Interviewer: What is the target?

Designer: FMN-dependent NADH-azoreductase 2 from the Bacillus cereus group, or possibly one domain of it.

Interviewer: And the site?

Designer: An exposed strand with helices on either side. Everything said here about structures and binding is computed, not measured.

Interviewer: The target sequence is: MGLFSSLFGKKEENTKVEGNKKMSKVLFVKANDRPAEQAVSSKMYETFVSTYKEANPNTEITELDLFALDLPYYGNIAISGGYKRSQGMELTAEEEKAVATVDQYLNQFLEADKVVFAFPLWNFTVPAPLITYISYLSHTYLKLEKRLNIQLMAQKV

The starting binder, a 65-residue miniprotein, is: MKAFKKKSKDGIYALYINLERIHIIAVGDKESAEKFLDELKKYSKEYDVDPEILEAFEKMFKKLN

Modelled complex:
Amino acid sequence: MGLFSSLFGKKEENTKVEGNKKMSKVLFVKANDRPAEQAVSSKMYETFVSTYKEANPNTEITELDLFALDLPYYGNIAISGGYKRSQGMELTAEEEKAVATVDQYLNQFLEADKVVFAFPLWNFTVPAPLITYISYLSHTYLKLEKRLNIQLMAQKV
Amino acid sequence: MKAFKKKSKDGIYALYINLERIHIIAVGDKESAEKFLDELKKYSKEYDVDPEILEAFEKMFKKLN
Repeated sequence: MGLFSSLFGKKEENTKVEGNKKMSKVLFVKANDRPAEQAVSSKMYETFVSTYKEANPNTEITELDLFALDLPYYGNIAISGGYKRSQGMELTAEEEKAVATVDQYLNQFLEADKVVFAFPLWNFTVPAPLITYISYLSHTYLKLEKRLNIQLMAQKV
Repeated sequence: MKAFKKKSKDGIYALYINLERIHIIAVGDKESAEKFLDELKKYSKEYDVDPEILEAFEKMFKKLN
């Protein structure tokens, strides 16, 4: 009811939520393990996010530092847990934890109005934790990983 | 959708892709990012560059210079 309520609320109360009525959520997903004092790409990321925040002070901004997170591989425990849940079956404690981790990142991704993936370029590679993060996003986003790999492998403009 | 790419002798050094609400930005170094910004501005409509991202990128370079 949130966004629908704000639109309807403007008509109902003659009360204005002007200036800040368009609340959006932006998720920055950084995949760079080098500190800003040692890498220009990390300094550029910090400055980019800072200027984005300054230009959009009423936007809810969340940053994920993928190298700072403990991202378990999307493996059999998470896959089995997801399947069992879809079938109404009982999960083990390990499966519950694995599914909860995947759900956390997937839901955060889905709730954002804009998602920005930021990472340094190295010869045809996407940083490993970014690959792990993308794998959490379900089969509907497999196209994203495939497109990234195709673009990075291509040497033409 | 178009993927905006710049390459050097060592491979691709700048990339921007707009997948509607998903934006992918990757750059190699500051010099590469500056050349990238100039072309992003020139071809912003052709590559469907998000205006908020472009503005933040421009302001980033003003602060870093």

How do they meet?

Designer: The binder's third strand pairs with the target's strand through backbone hydrogen bonds to Val115, Phe117 and Phe119. On one side, the binder's two helices cover the target helix bearing Met44 and Phe48. On the other, its first two strands reach the target's Arg147 and Gln151.

Interviewer: The first trial changes the binder's isoleucine 22 to phenylalanine, in the pairing strand. What happens?

Designer: It comes out behind in the prediction. Ile22 lies against the target's Phe109 and Phe117. The ring keeps Phe109 but trades Phe117 for Val115, and the binder's neighboring Arg21 loses its packing on Phe109. Isoleucine's shape seems to suit this spot better.

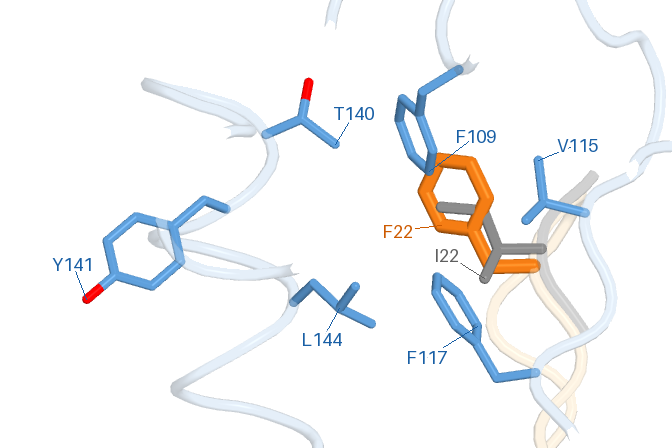
Isoleucine 22 to phenylalanine near the target's Phe109, Val115 and Phe117, with the old side chain gray, the new one orange and target residues blue. Dashes in these pictures mark polar contacts in a single prediction; the description keeps to bonds found in a majority of the models.

Interviewer: What about isoleucine 53 to tyrosine, in the second helix?

Designer: The modelled interface deteriorates sharply. Ile53 rests on the target's Phe48, whereas with tyrosine no reliable arrangement of the complex emerges. A long ring with a polar tip may not fit between the helices.

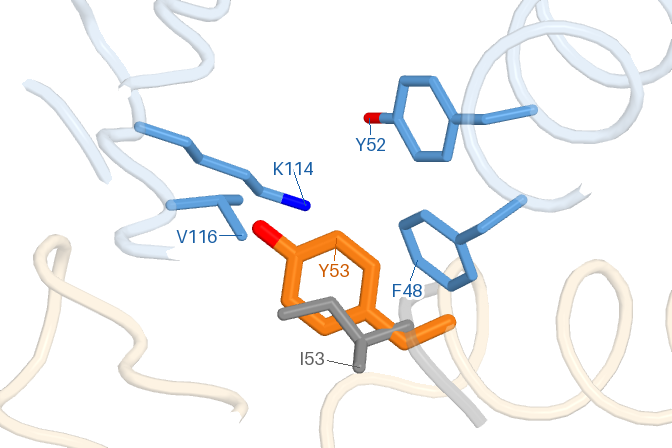
Isoleucine 53 to tyrosine, with the target's Phe48, Tyr52 and Val116.

Interviewer: And valine 27 to leucine, toward the end of the pairing strand?

Designer: That is predicted to be neutral. Valine only grazes the target. Leucine packs against the target's Met44 and makes backbone hydrogen bonds with Phe119 and Leu121, while the binder's Ile12 also reaches Leu121. The extra contacts bring no clear advantage, so valine stays.

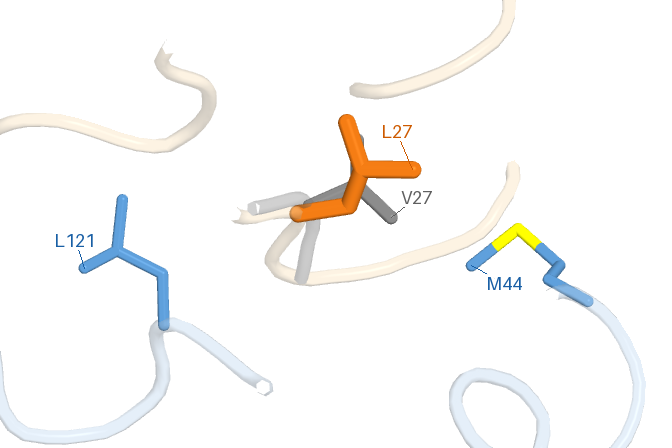
Valine 27 to leucine, beside the target's Met44 and Leu121.

Interviewer: Next come alanine 3 to proline and histidine 23 to asparagine, together.

Designer: Predicted affinity is about the same. Position 3, in the first strand, loses its contact with the target's Gln151. Asn23 stops packing on the target's Lys114, but keeps Val116 and the backbone bonds to Val115 and Phe117. Preserving the strand pairing may explain why the pair is tolerated, though neither mutation is kept.

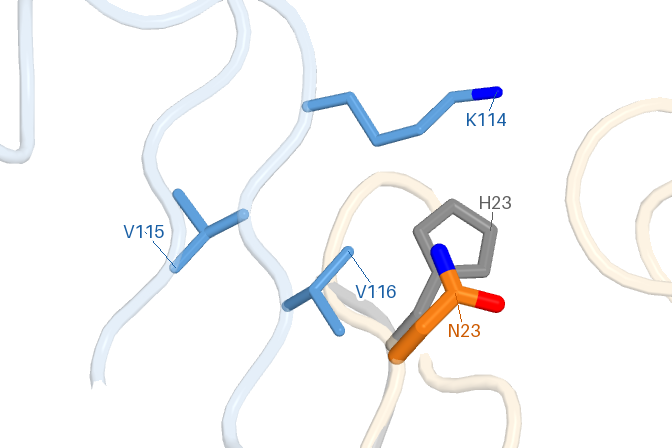
Histidine 23 to asparagine, with the target's Lys114, Val115 and Val116.

Interviewer: How do lysine 7 to histidine and aspartate 50 to tryptophan fare as a pair?

Designer: The design is far less likely to bind, by the model. Lys7, in the first strand, touches the target's Gln155 and Val157, and Asp50, in a loop, forms a salt bridge with the target's Lys114. The variant has no dependable placement. Losing the charge pair is a plausible cause, but this trial cannot separate the mutations.

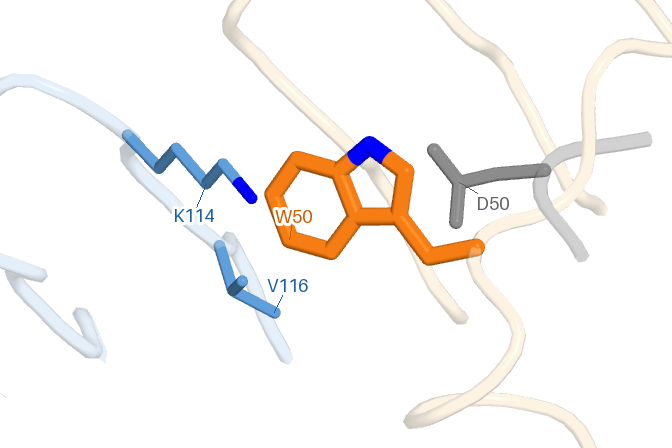
Aspartate 50 to tryptophan, near the target's Lys114 and Val116.

Interviewer: What does leucine 15 to alanine do, in the second strand?

Designer: It comes out level in the prediction. Leucine only brushes the target's Leu121 and Leu152, and alanine still brushes Leu152. There is apparently little packing to lose, and leucine is retained.

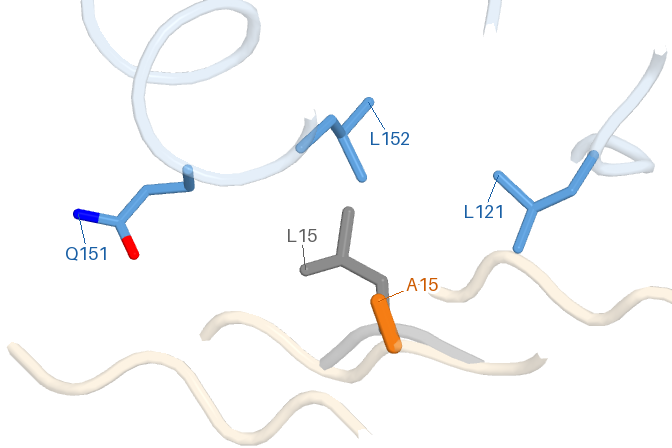
Leucine 15 to alanine, with the target's Leu121, Gln151 and Leu152.

Interviewer: And glutamate 55 to aspartate, in the second helix?

Designer: The modelled interface is essentially unchanged. Both side chains are acidic and hardly reach the target's Ala55, so their length probably matters little.

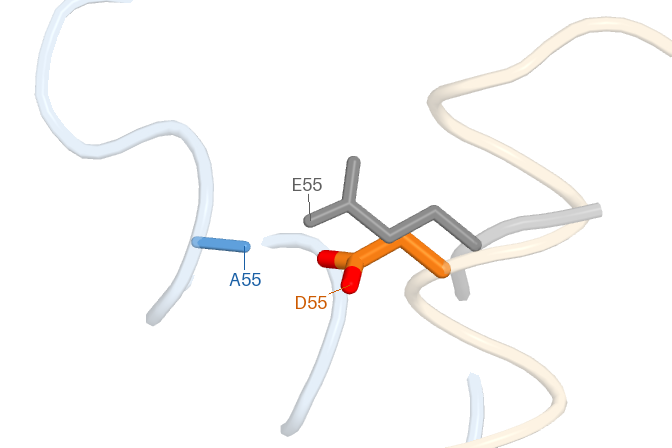
The binder's glutamate 55 to aspartate, beside the target's Ala55.

Interviewer: What about the same swap nearby, glutamate 52 to aspartate?

Designer: This is also predicted to be neutral. The shorter acid gives up a hydrogen bond to the target's Tyr52, but still packs against that ring and keeps the salt bridge to Lys114. That suggests the hydrogen bond is dispensable. The starting design remains the best design so far.

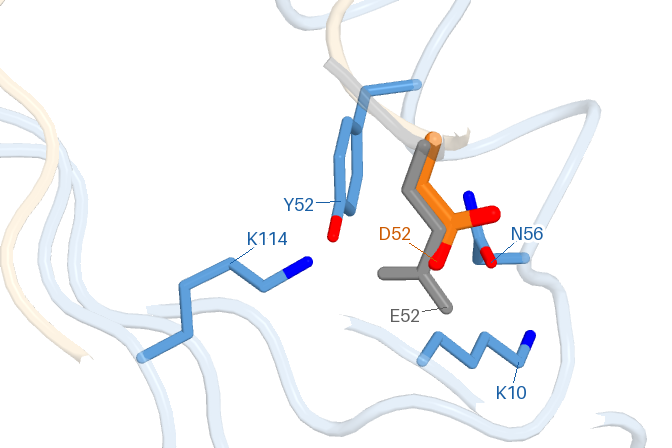
The binder's glutamate 52 to aspartate, with the target's Tyr52, Asn56 and Lys114.

Interviewer: Now histidine 23 to glutamine, with phenylalanine 36 to leucine.

Designer: This pair comes out ahead in the prediction. Gln23 keeps histidine's packing on the target's Lys114 and Val116, along with the strand pairing. Position 36, in the first helix, has no stable target contact either way. Elsewhere, the binder's Ile12 gains the target's Leu121, Phe124 and Gln155, while Ala3 leaves Gln151. The binder may settle a little differently, but neither mutation can take the credit alone. Both are carried forward in the best design so far.

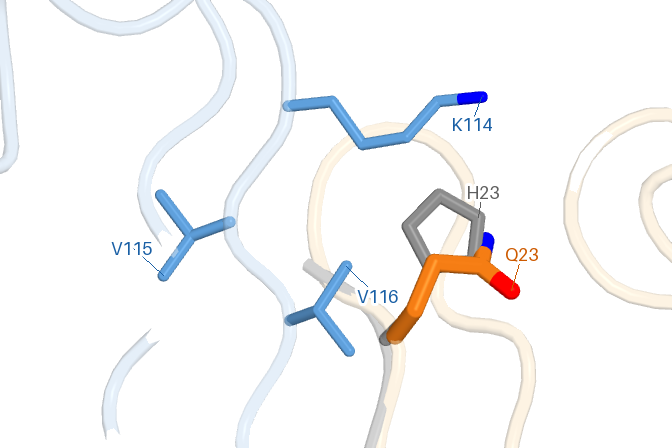
Histidine 23 to glutamine, with the target's Lys114, Val115 and Val116.

Interviewer: On that background, what do isoleucine 17 to valine and isoleucine 22 to leucine give?

Designer: Predicted affinity is lower. The smaller Val17, in the second strand, no longer holds the target's Gln151. Leu22 keeps the target's Leu144 but exchanges Phe109 and Phe117 for Val115, and the binder's Ile12 loses Leu121. Both replacements at position 22 give up Phe117, which hints that this contact matters, although Val17 may share the blame.

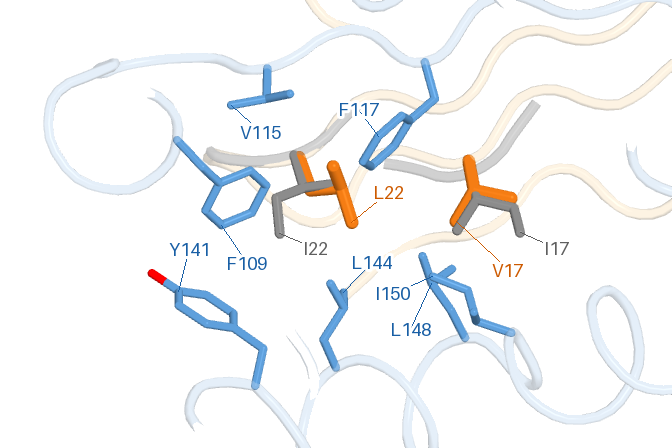
Isoleucine 22 to leucine and isoleucine 17 to valine, with the target's Phe109, Val115, Phe117 and Leu144.

Interviewer: And tyrosine 13 to valine with phenylalanine 57 to arginine?

Designer: They fall far behind in the prediction, with no convincing complex. Tyr13, in the second strand, only skims the target's Leu121, while Phe57, in the second helix, packs against the target's Phe48. Placing a charge against that hydrophobic ring is the likelier problem, though either mutation could also disturb the binder's fold.

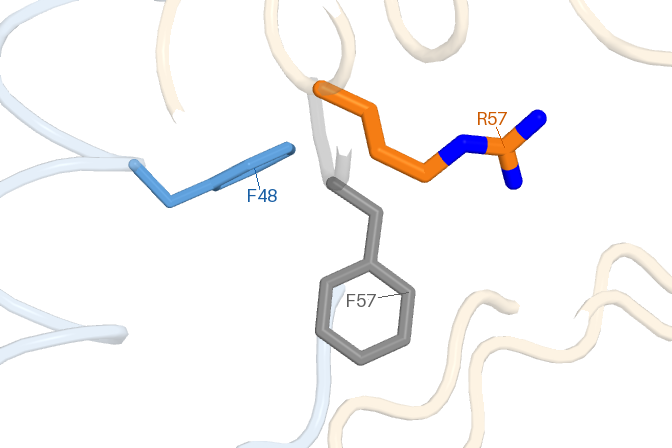
Phenylalanine 57 to arginine, beside the target's Phe48.

Interviewer: What about methionine 60 to leucine, further along that helix?

Designer: It is predicted to be deleterious. Methionine spans the target's Met44, Thr47 and Phe48, and the shorter, branched leucine misses Phe48. The binder's Ile12 also loses its contacts, with Tyr13 taking over Leu121 and Phe124. Methionine's flexible reach seems useful here.

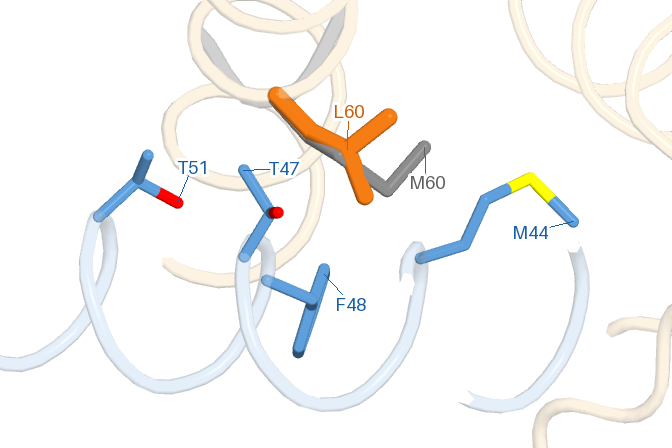
Methionine 60 to leucine, with the target's Met44, Thr47, Phe48 and Thr51.

Interviewer: Then lysine 30 to leucine, in the first helix?

Designer: Predicted affinity is higher. In the best design so far, lysine scarcely meets the target's Val40 and Met44, whereas leucine packs against both. A nonpolar side chain plausibly suits that greasy patch better than a charged one. The binder's Ile25, Ile53 and Ala56 also gain packing on the target's Ala118, Val116 and Thr51 respectively, although Ile17 leaves Gln151 and Ala33 leaves Met44. Leu30 joins Gln23 and Leu36 in the best design so far.

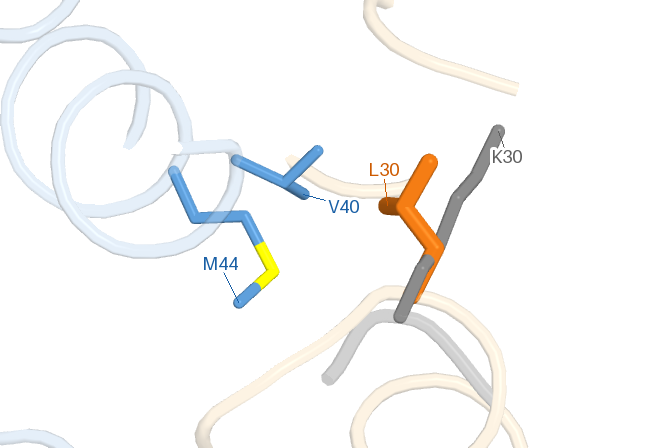
Lysine 30 to leucine, beside the target's Val40 and Met44.

Interviewer: How does isoleucine 25 to tryptophan do, in the middle of the pairing strand?

Designer: The modelled interface deteriorates. Tryptophan keeps the backbone bonds and the contact with the target's Ala118, and adds Phe48. But the binder's Val27 loses its backbone bond to Phe119, and Ile53 and Ala56 lose the packing they just gained. The bulky ring may be wedging its neighbors away.

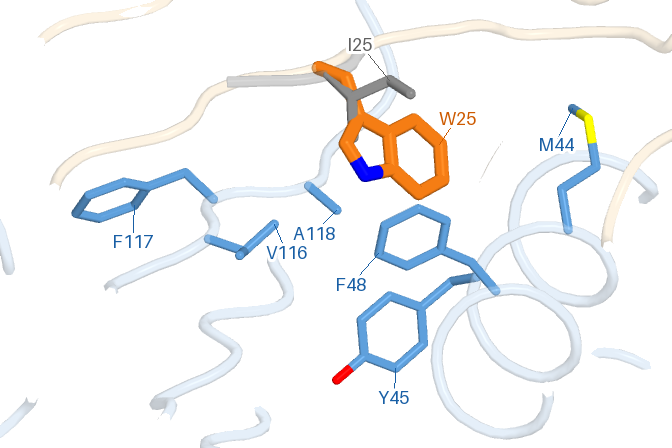
Isoleucine 25 to tryptophan, with the target's Phe48, Val116, Phe117 and Ala118.

Interviewer: What about arginine 21 to leucine together with glutamate 52 to alanine?

Designer: Binding becomes much less likely, by the model. Arg21, in the loop before the pairing strand, hydrogen-bonds to the backbone of the target's Phe109 and Ala112. Glu52 engages the target's Tyr52 and Lys114. Neither replacement side chain can make such polar bonds, and the binder finds no trustworthy position. Which loss matters more is unresolved.

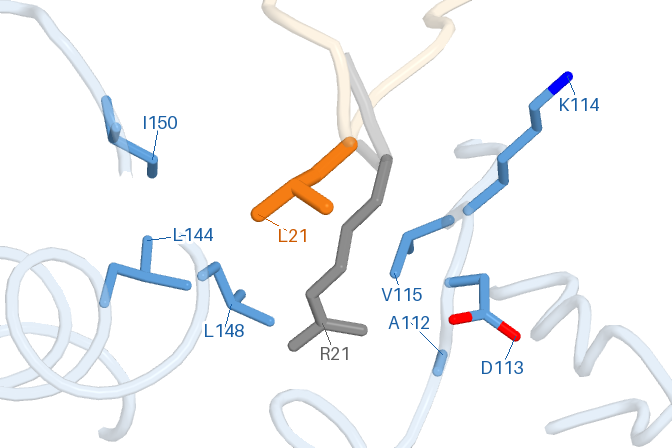
Arginine 21 to leucine, with the target's Ala112, Asp113, Lys114 and Val115.

Interviewer: And valine 27 to isoleucine with aspartate 29 to tryptophan?

Designer: Predicted affinity is much lower. Ile27 retains valine's contacts with the target's Met44 and Phe119. Loop position 29 shifts from grazing the target's Val40 and Met44 to grazing Trp122, and the binder's Ile25, Leu30 and Ile53 each lose a packing partner. Since leucine is tolerated at position 27 on the starting design, tryptophan is the stronger suspect, but it is not tested alone.

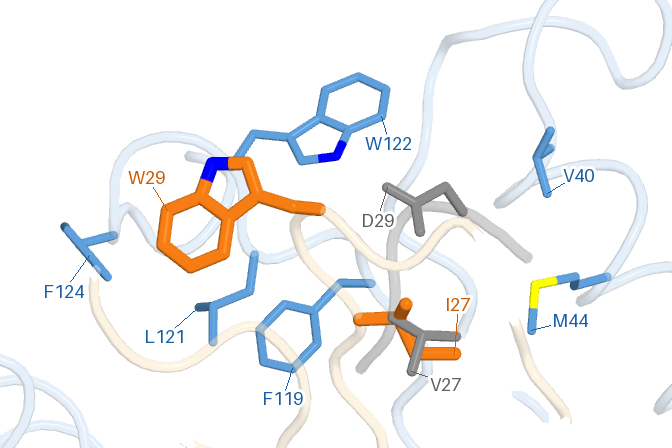
Valine 27 to isoleucine and aspartate 29 to tryptophan, with the target's Val40, Met44, Phe119 and Trp122.

Interviewer: What happens with glutamine 23 to tyrosine?

Designer: It comes out behind in the prediction. Tyrosine touches the same target residues as glutamine, so its own contacts do not explain this. Further along, the binder's Ile25 loses Ala118, Val27 its bond to Phe119, and Leu30 its hold on Val40. Perhaps the larger ring tilts the strand.

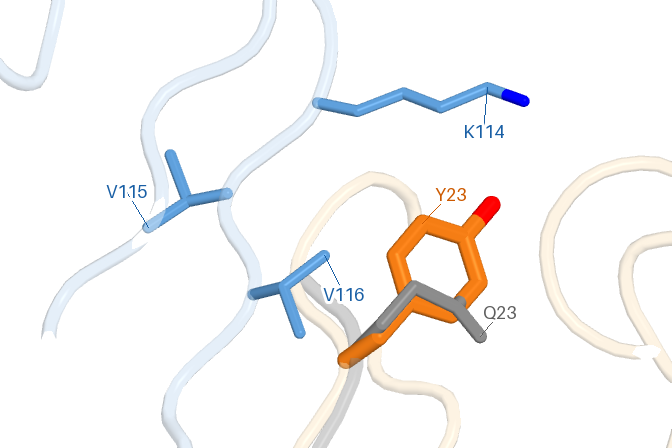
Glutamine 23 to tyrosine, with the target's Lys114, Val115 and Val116.

Interviewer: And aspartate 50 to tryptophan by itself?

Designer: It is predicted to be strongly deleterious. Tryptophan lies against the target's Lys114 but cannot form the salt bridge. The binder's Gln23 loses its packing on Lys114 and Val116, and Ile25 loses Ala118, despite a new hydrogen bond from Arg21 to the target's Tyr141. This mutation could thus account for the earlier result with His7, whether through lost charge or added bulk.

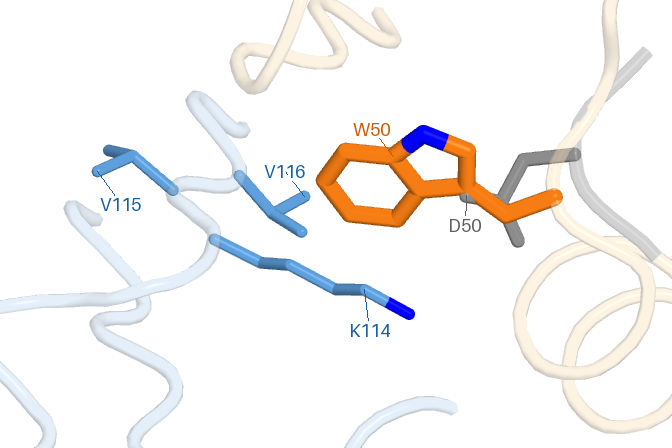
Aspartate 50 to tryptophan, with the target's Lys114, Val115 and Val116.

Interviewer: Which design is best overall?

Designer: The one carrying histidine 23 to glutamine, lysine 30 to leucine and phenylalanine 36 to leucine. It comes out far ahead of the start in the prediction, with a confidently modelled interface.

Its sequence is: MKAFKKKSKDGIYALYINLERIQIIAVGDLESAEKLLDELKKYSKEYDVDPEILEAFEKMFKKLN

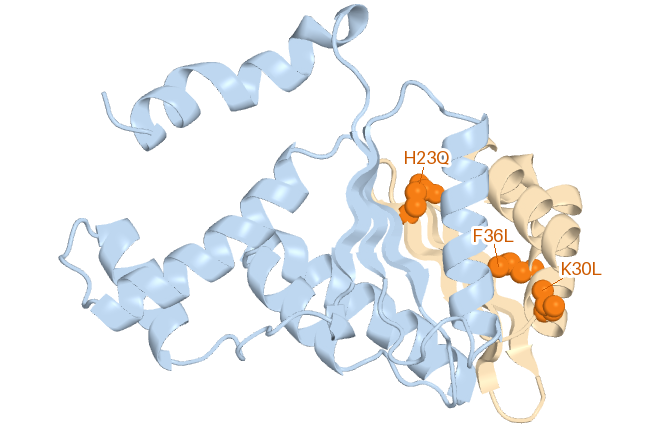
The whole final complex, with the target pale blue, the binder pale orange and side chains that differ from the start as orange spheres.

Interviewer: So what does this target want from a binder?

Designer: The predictions favor a strand paired with the target's Val115, Phe117 and Phe119, with isoleucines at binder positions 22 and 25 and a modest polar residue such as glutamine at 23. Along the target's helix, they favor closely fitting hydrophobic side chains: the binder's Leu30 against Val40 and Met44, and Ile53, Phe57 and Met60 around Phe48.

At the polar edge, the favored designs keep acids at binder positions 50 and 52 facing the target's Lys114, and Arg21 bonded to the target's backbone, though only Asp50 loses its charge in a trial of its own. The predictions argue against stripping those polar groups, probably against a charge beside the target's Phe48, and against large aromatic rings at binder positions 22, 23, 25, 50 and 53, where any contact gained tends to cost others nearby.